# Reading a minibinder interface on a DUF1330 protein

The binder covers a mostly helical surface of a DUF1330 domain-containing protein from Kibdelosporangium, where small nonpolar side chains lie among charged ones. The 67-residue minibinder meets it with its second and third helices and the loop between them.

Target sequence: MSAYLLVEAKVRDESAVPAYNVLAARSIAQYDGRYLVRGASAEAENGEPLPSDQVVGVIEFPSMARLKQWHRSPEYAEAMAVRDRAVDVRLLFVDGNV

Starting binder: NKYYTKEEVKEKVDEIAKDVKDKRSKAIASAYLEGIKLGLEEGRFSKKKVNEVLKNLKETLEELKNQ

The two are predicted to dock like this:
């Protein structure tokens, strides 16, 4: 059953973003993730709108177990070394067994 | 010129990372280089912007040395 990584990201330092994006994408691919949505704006139907400088991502993994392997992987750790410089990010791990 | 060539950027990244030995720091330097090349292909990365990204690479590699 697929699992989904939901990403909400806001740029902190544009100078680090290209490297973070490259490292993150490499790590996701190594763990069989695929981008369904890559850094898109989103509209809120109700409640608090997303800030205009915030983007969303959706990445599908084959399972929650594989997603969690990615998250703790040495490949993603390389991206995390740059992440705090590049972006403010919230990651949500969603099991798709619904 | 408003833009570096890809070859000029590679030389700059190689100089910044010349003493890097570990796999993680090498992968990070490679990602900075790839990210700059993409920005150049899109016409978005002036020399000023590239210099800012290269400074960011230097700082990132220094931070990792101190861990």

All structures and outcomes here are model predictions, so experiments might show something different. Each round makes substitutions in the template, the best binder so far, and is judged against it.

## Round 1

Q: What does Ala27Val + Glu63Gln do to the starting binder?

A: The pair is predicted to be neutral, so the template stays. On the second helix, Val27 rests against target Glu78, which alanine only grazed. On the third, position 63 trades its salt bridge with target Arg85 for a hydrogen bond. Binder Ser30 also loses its hydrogen bond to target Arg26, so gains and losses may cancel.

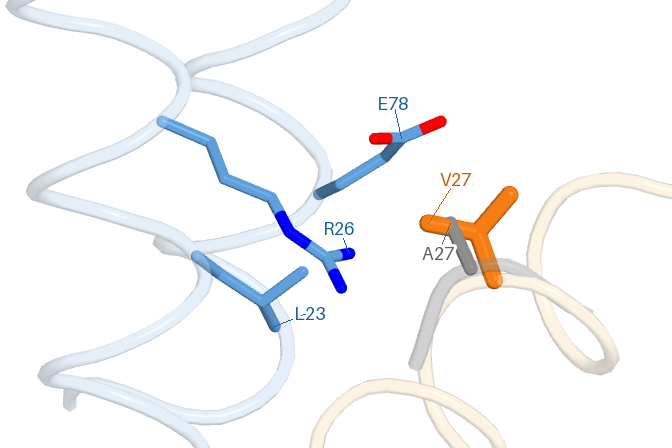
Ala27Val beside target Leu23, Arg26 and Glu78, with the old side chain gray, the new one orange and target residues blue. Here and below, any dashes link polar atoms that lie close in one sampled model; the text goes by what most predictions agree on, which may be fewer bonds.

## Round 2

Q: How does Ala27Val + Tyr32Phe fare?

A: Predicted affinity is about the same, and neither is kept. Val27 again meets target Glu78. Phe32, lacking the hydroxyl, stays against target Ala19 but leaves Val82. Binder Asn56 gains a hydrogen bond to target Ser15, while binder Ser30 loses its bond to target Arg26.

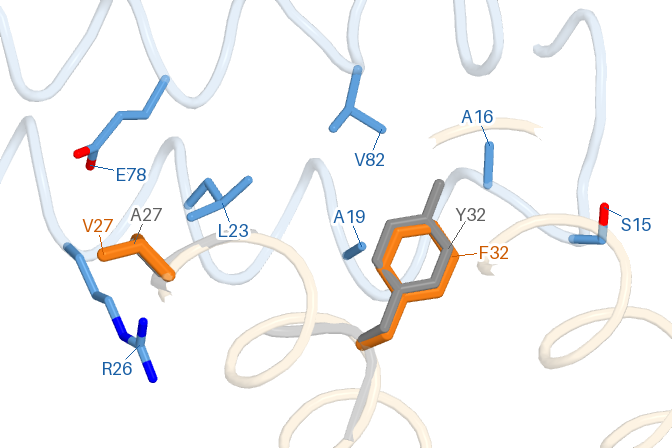
Tyr32Phe and Ala27Val with target residues including Ala19, Glu78 and Val82.

## Round 3

Q: What follows from Ala31Leu + Leu38Val, both on the second helix?

A: The pair is predicted to be strongly deleterious, with no reliable placement of the binder. Binder Ala31 nestles against target Ala19, Val22 and Leu23, whereas binder Leu38 only brushes target Val22. Crowding by leucine at 31 is a plausible cause, though the pairing leaves it unproven.

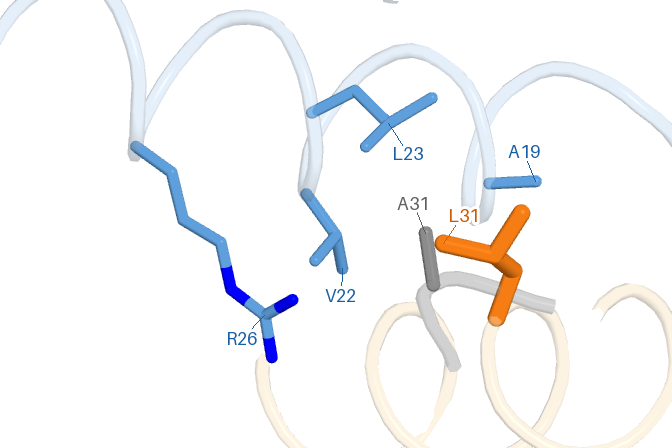
Ala31Leu among target Ala19, Val22, Leu23 and Arg26.

## Round 4

Q: What about Glu52Leu + Glu63Gln, both on the third helix?

A: Predicted affinity is higher, and this becomes the template. Position 52 only skims target Ser15, before and after. Gln63 gives up the salt bridge and hardly reaches target Arg85, while binder Asn56 gains a hydrogen bond to target Ser15.

These contacts do little to explain the gain. Removing negative charge near target Asp13 and Glu14 could help, but neither substitution is tested alone.

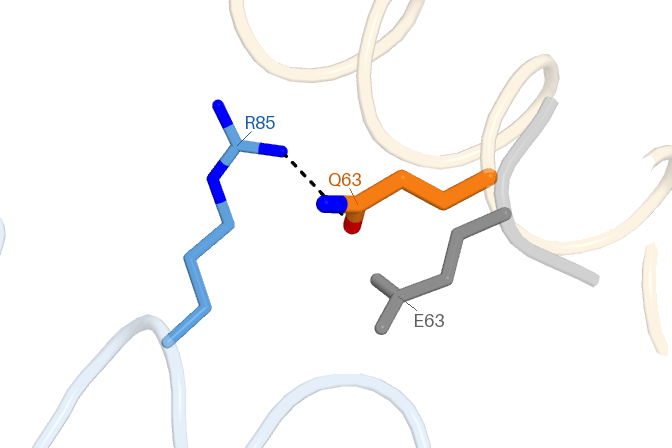
Glu63Gln next to target Arg85.

## Round 5

Q: What is the effect of Thr60Lys?

A: Predicted affinity is far lower, so threonine stays. In this template, Thr60 on the third helix lightly touches target Val82 and Arg85. Lysine reaches the backbone of target Ala81 and makes a hydrogen bond. Its length, and its positive charge near target Arg85, probably cost more than that bond returns.

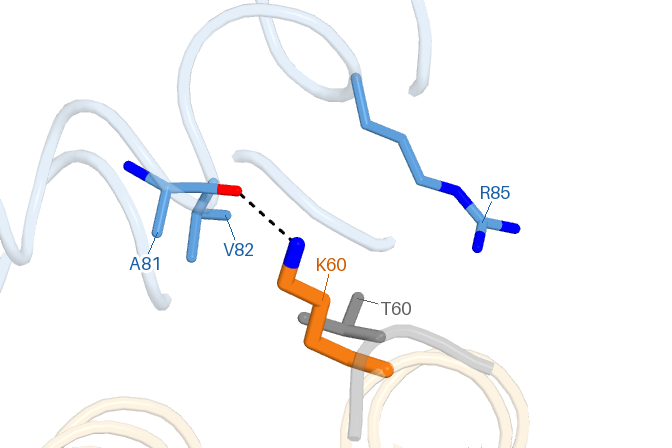
Thr60Lys with target Ala81, Val82 and Arg85.

## Round 6

Q: How does the binder respond to Ser30Glu + Asn56Asp?

A: The combination is predicted to be deleterious and is dropped. Binder Ser30 hydrogen-bonds to target Arg26, but glutamate finds no lasting partner despite its complementary charge. Asp56 forms a salt bridge with target Arg85, yet loses asparagine's hydrogen bonds to target Asp13 and Ser15 and sets a negative charge near that Asp13. Either change could be responsible.

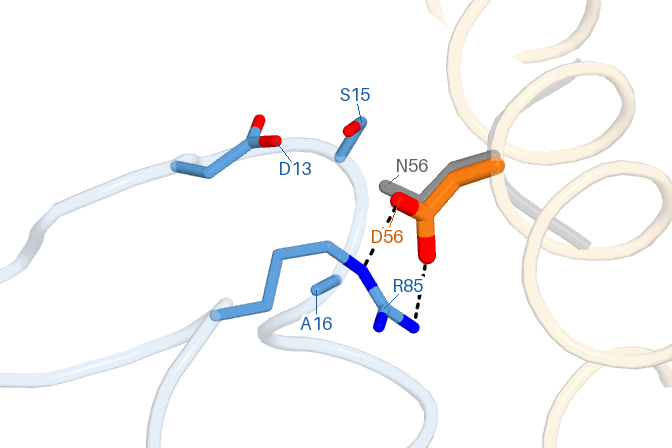
Asn56Asp amid target Asp13, Ser15, Ala16 and Arg85.

## Round 7

Q: What comes of Glu59Tyr + Leu64Arg on the third helix?

A: Predicted affinity is much lower, and the template stands. Tyr59 still lies against target Arg85 but cannot make glutamate's salt bridge. Binder Leu64 grazes target Ala81, whereas Arg64 holds no steady contact. Together they make the binder more positive near target Arg85, which likely hurts.

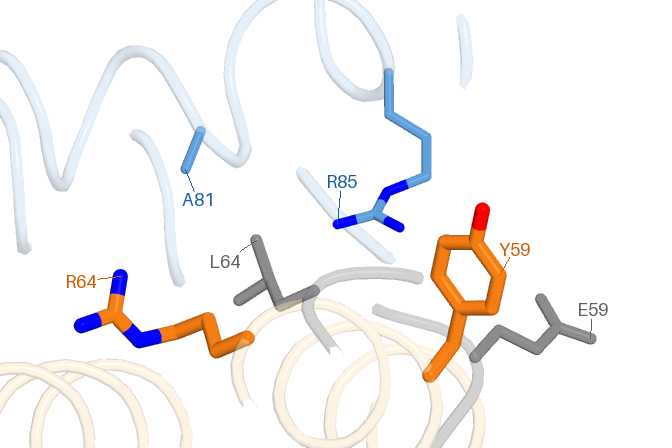
Glu59Tyr and Leu64Arg with target Ala81 and Arg85.

## Round 8

Q: Where does Ala27Lys + Lys49Arg leave the design?

A: Predicted affinity is lower, so both are discarded. Lys27 gains packing and a salt bridge with target Glu78. On the third helix, however, Arg49 fails to keep lysine's salt bridge with target Glu14, and binder Ser30 loses its bond to target Arg26. The losses seem to outweigh the new bridge, and keeping a charge evidently need not keep its contact.

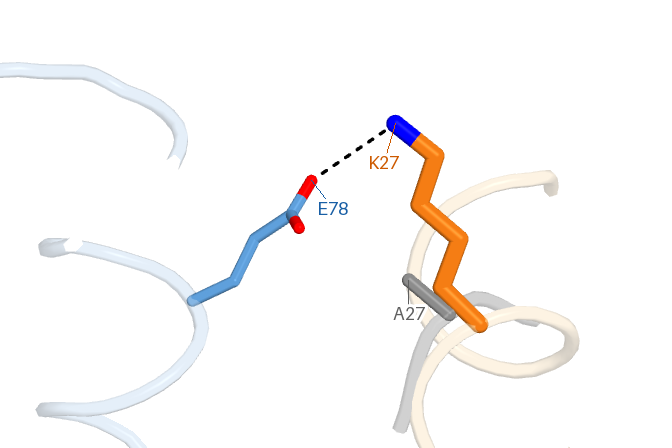
Ala27Lys beside target Glu78.

## Round 9

Q: What does Val53Ile do?

A: It is predicted to be beneficial and joins Leu52 and Gln63 in the template. Both side chains sit against target Ser15 from the third helix. Isoleucine keeps valine's branched, nonpolar character and adds a carbon, which may fill the space better. No new partner appears, and binder Asn56 loses its hydrogen bond to target Ser15, so the reason is uncertain.

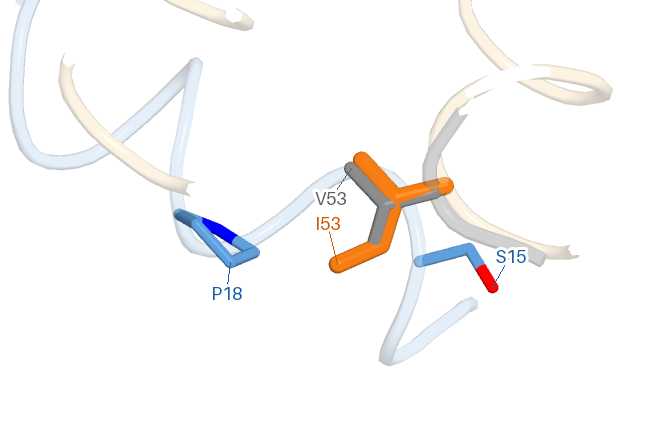
Val53Ile with target Ser15 and Pro18.

## Round 10

Q: What happens with Ala31Glu?

A: Alone, it is predicted to be strongly deleterious, and no dependable complex emerges. Alanine stays. Its methyl group suits the nonpolar patch of target Ala19, Val22 and Leu23, where glutamate would presumably both crowd the surface and bury a charge.

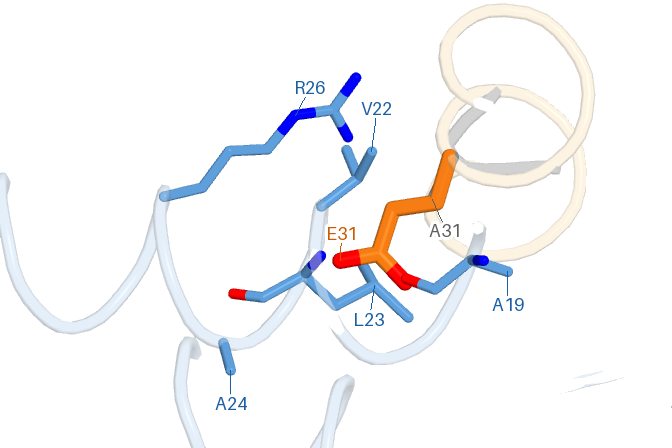
Ala31Glu, laid onto the template's pose, with target Ala19, Val22, Leu23 and Arg26.

## Round 11

Q: How does Arg24Gln + Ile28Glu on the second helix compare?

A: Predicted affinity is far lower, and neither is kept. Binder Arg24 lies against target Glu78, but Gln24 merely grazes target Ala81. Glu28 retains contact with target Val82 and forms a salt bridge with target Arg85, while binder Glu59 loses its own. Binder Ser30 and Asn56 also lose contact with target Arg26 and Ala16, respectively. The new bridge may simply displace an old one while unsettling the interface.

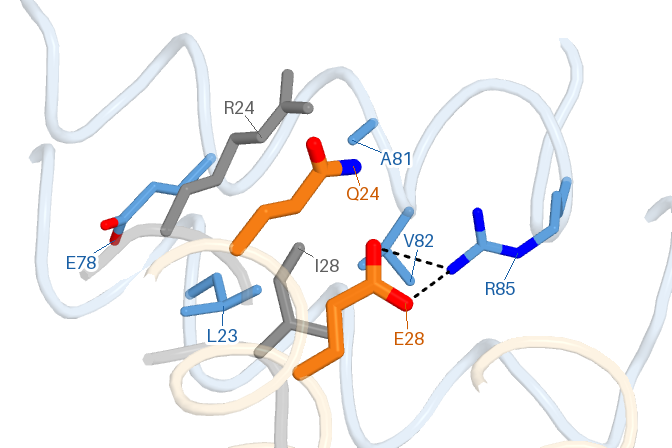
Ile28Glu and Arg24Gln with target Glu78, Ala81, Val82 and Arg85.

## Round 12

Q: What is the result of Ala31Phe + Lys49Gln?

A: The pair is predicted to be severely deleterious and is dropped, with the binder's position left uncertain. An aromatic ring is probably too large for alanine's place against target Ala19, Val22 and Leu23. Uncharged glutamine cannot reproduce lysine's salt bridge with target Glu14. Their shares of the loss cannot be separated.

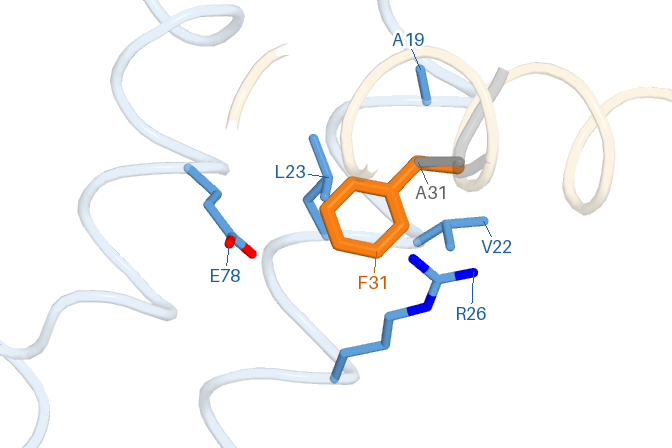
Ala31Phe, laid onto the template's pose, with target Ala19, Val22, Leu23 and Arg26.

## Round 13

Q: What does Ala31Gly + Asn56Asp bring?

A: Much lower predicted affinity, so the template is unchanged. Without a methyl group, Gly31 only skims target Ala19, Val22 and Leu23, and glycine also tends to weaken helices. Asp56 again swaps the hydrogen bond to target Asp13 for a nearby like charge and a bridge to target Arg85. Binder Arg24, Ile28 and Glu59 lose their contacts with target Glu78, Val82 and Arg85, respectively, suggesting a wider loosening.

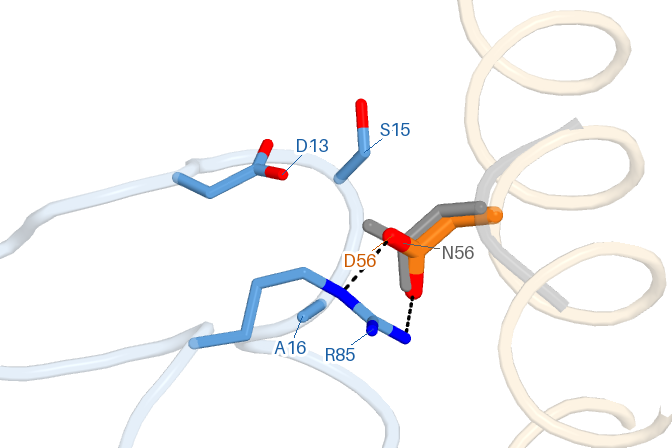
Asn56Asp with target Asp13, Ser15, Ala16 and Arg85.

## Round 14

Q: How does Ile28Arg perform?

A: Predicted affinity is lower, and isoleucine stays. Arg28 keeps contact with target Val82, and both it and binder Arg24 form salt bridges with target Glu78. Binder Asn56 gains contacts with target Ser15 and Arg85, but binder Thr60 and Gln63 lose the hydrogen bonds they make to that arginine in this template. A compact nonpolar side chain seems to suit target Val82 better.

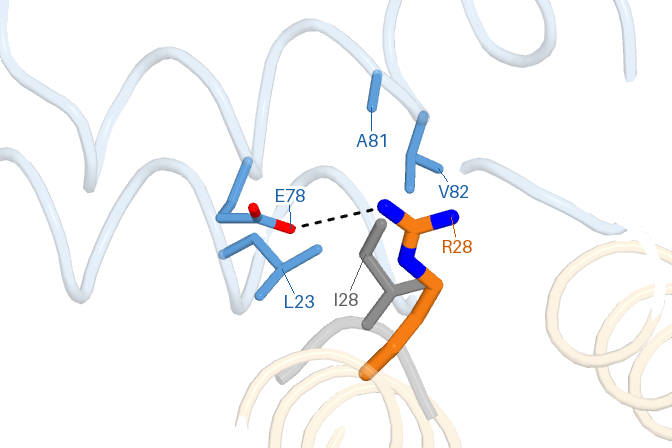
Ile28Arg with target Leu23, Glu78, Ala81 and Val82.

## Round 15

Q: What does Lys49Glu do?

A: The charge reversal is predicted to be strongly deleterious and is not kept. No trustworthy binding arrangement is found. Lysine pairs with target Glu14, so glutamate likely turns attraction into repulsion. This fits rounds 8 and 12, where replacing binder Lys49 also accompanies a loss.

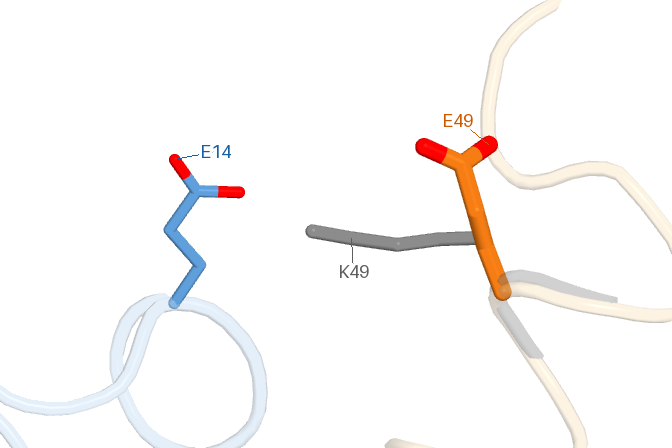
Lys49Glu, laid onto the template's pose, beside target Glu14.

## Round 16

Q: What about Asn56Asp by itself?

A: It is predicted to be neutral, and asparagine stays. Asp56 still rests on target Ser15 and Ala16, and its salt bridge to target Arg85 may offset the lost hydrogen bond and like charge at target Asp13. Binder Tyr32 gains a hydrogen bond to target Arg85, while binder Glu59 and Gln63 lose their links to it, and binder Ile28 leaves target Val82.

This points to Ala31Gly as the main liability in round 13. It also casts suspicion on Ser30Glu in round 6, although that template differs.

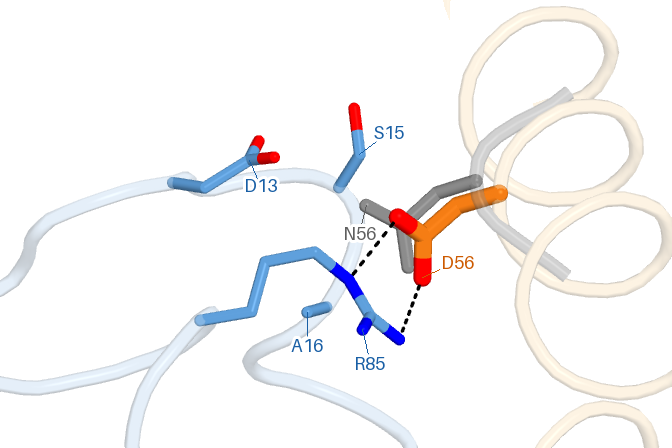
Asn56Asp near target Asp13, Ser15, Ala16 and Arg85.

## Round 17

Q: What follows from Arg24Phe + Ala27Met?

A: Predicted affinity is far lower, and both are discarded. Each keeps contact with target Glu78, while Phe24 adds target Ala81 and Met27 adds target Leu23. Yet binder Ile28, Ser30 and Ala31 lose contact with target Val82, Arg26 and Val22, respectively. The added bulk may prop the second helix away, and losing the positive charge near target Glu78 could also matter.

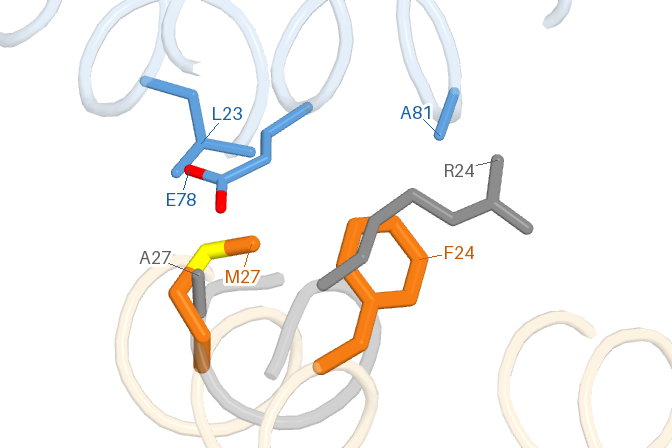
Ala27Met and Arg24Phe with target Leu23, Glu78 and Ala81.

## What this target wants from a binder

The best design comes from round 9 and carries Glu52Leu + Val53Ile + Glu63Gln. Its predicted affinity is much higher than the starting binder's, and its interface is modelled with confidence.

Final binder: NKYYTKEEVKEKVDEIAKDVKDKRSKAIASAYLEGIKLGLEEGRFSKKKVNLILKNLKETLEQLKNQ

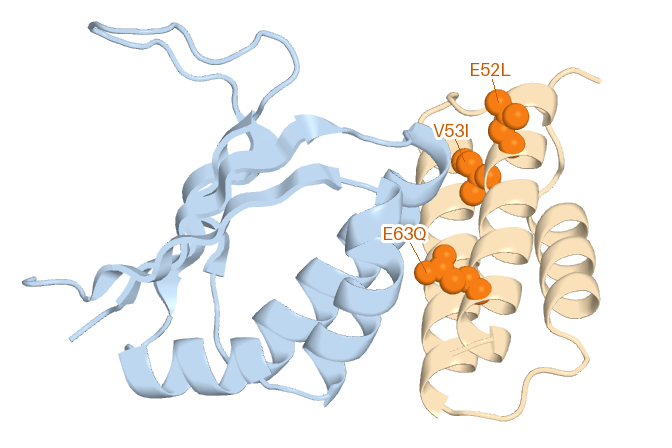
The final complex, with the target pale blue, the binder pale orange and side chains that differ from the start as orange spheres.

On the binder's second helix, the predictions favor a close fit. Alanine at 31 suits target Ala19, Val22 and Leu23, and every larger or smaller replacement tried comes with a large predicted loss. Nonpolar Ile28 suits target Val82, and an aromatic ring at 32 covers target Ala19. Around them, the favored design keeps Arg24 and a small residue at 27 by target Glu78, and Ser30 and Glu34 by target Arg26. Binder Glu34, like Phe45 against target Pro18, is never varied.

On the third helix, the predictions favor lysine at 49 for target Glu14 and isoleucine at 53 for target Ser15. Position 56 accepts asparagine or aspartate. Binder Glu59, Thr60 and Gln63 offer target Arg85 a negative charge and neutral hydrogen-bonding partners, and Leu52 is favored in combination with Gln63.

The predictions argue against bulk or charge at binder position 31, charge at 28, acid at 49 and added positive charge near target Arg85. They also warn against new salt bridges or extra packing that come at the expense of contacts already in place.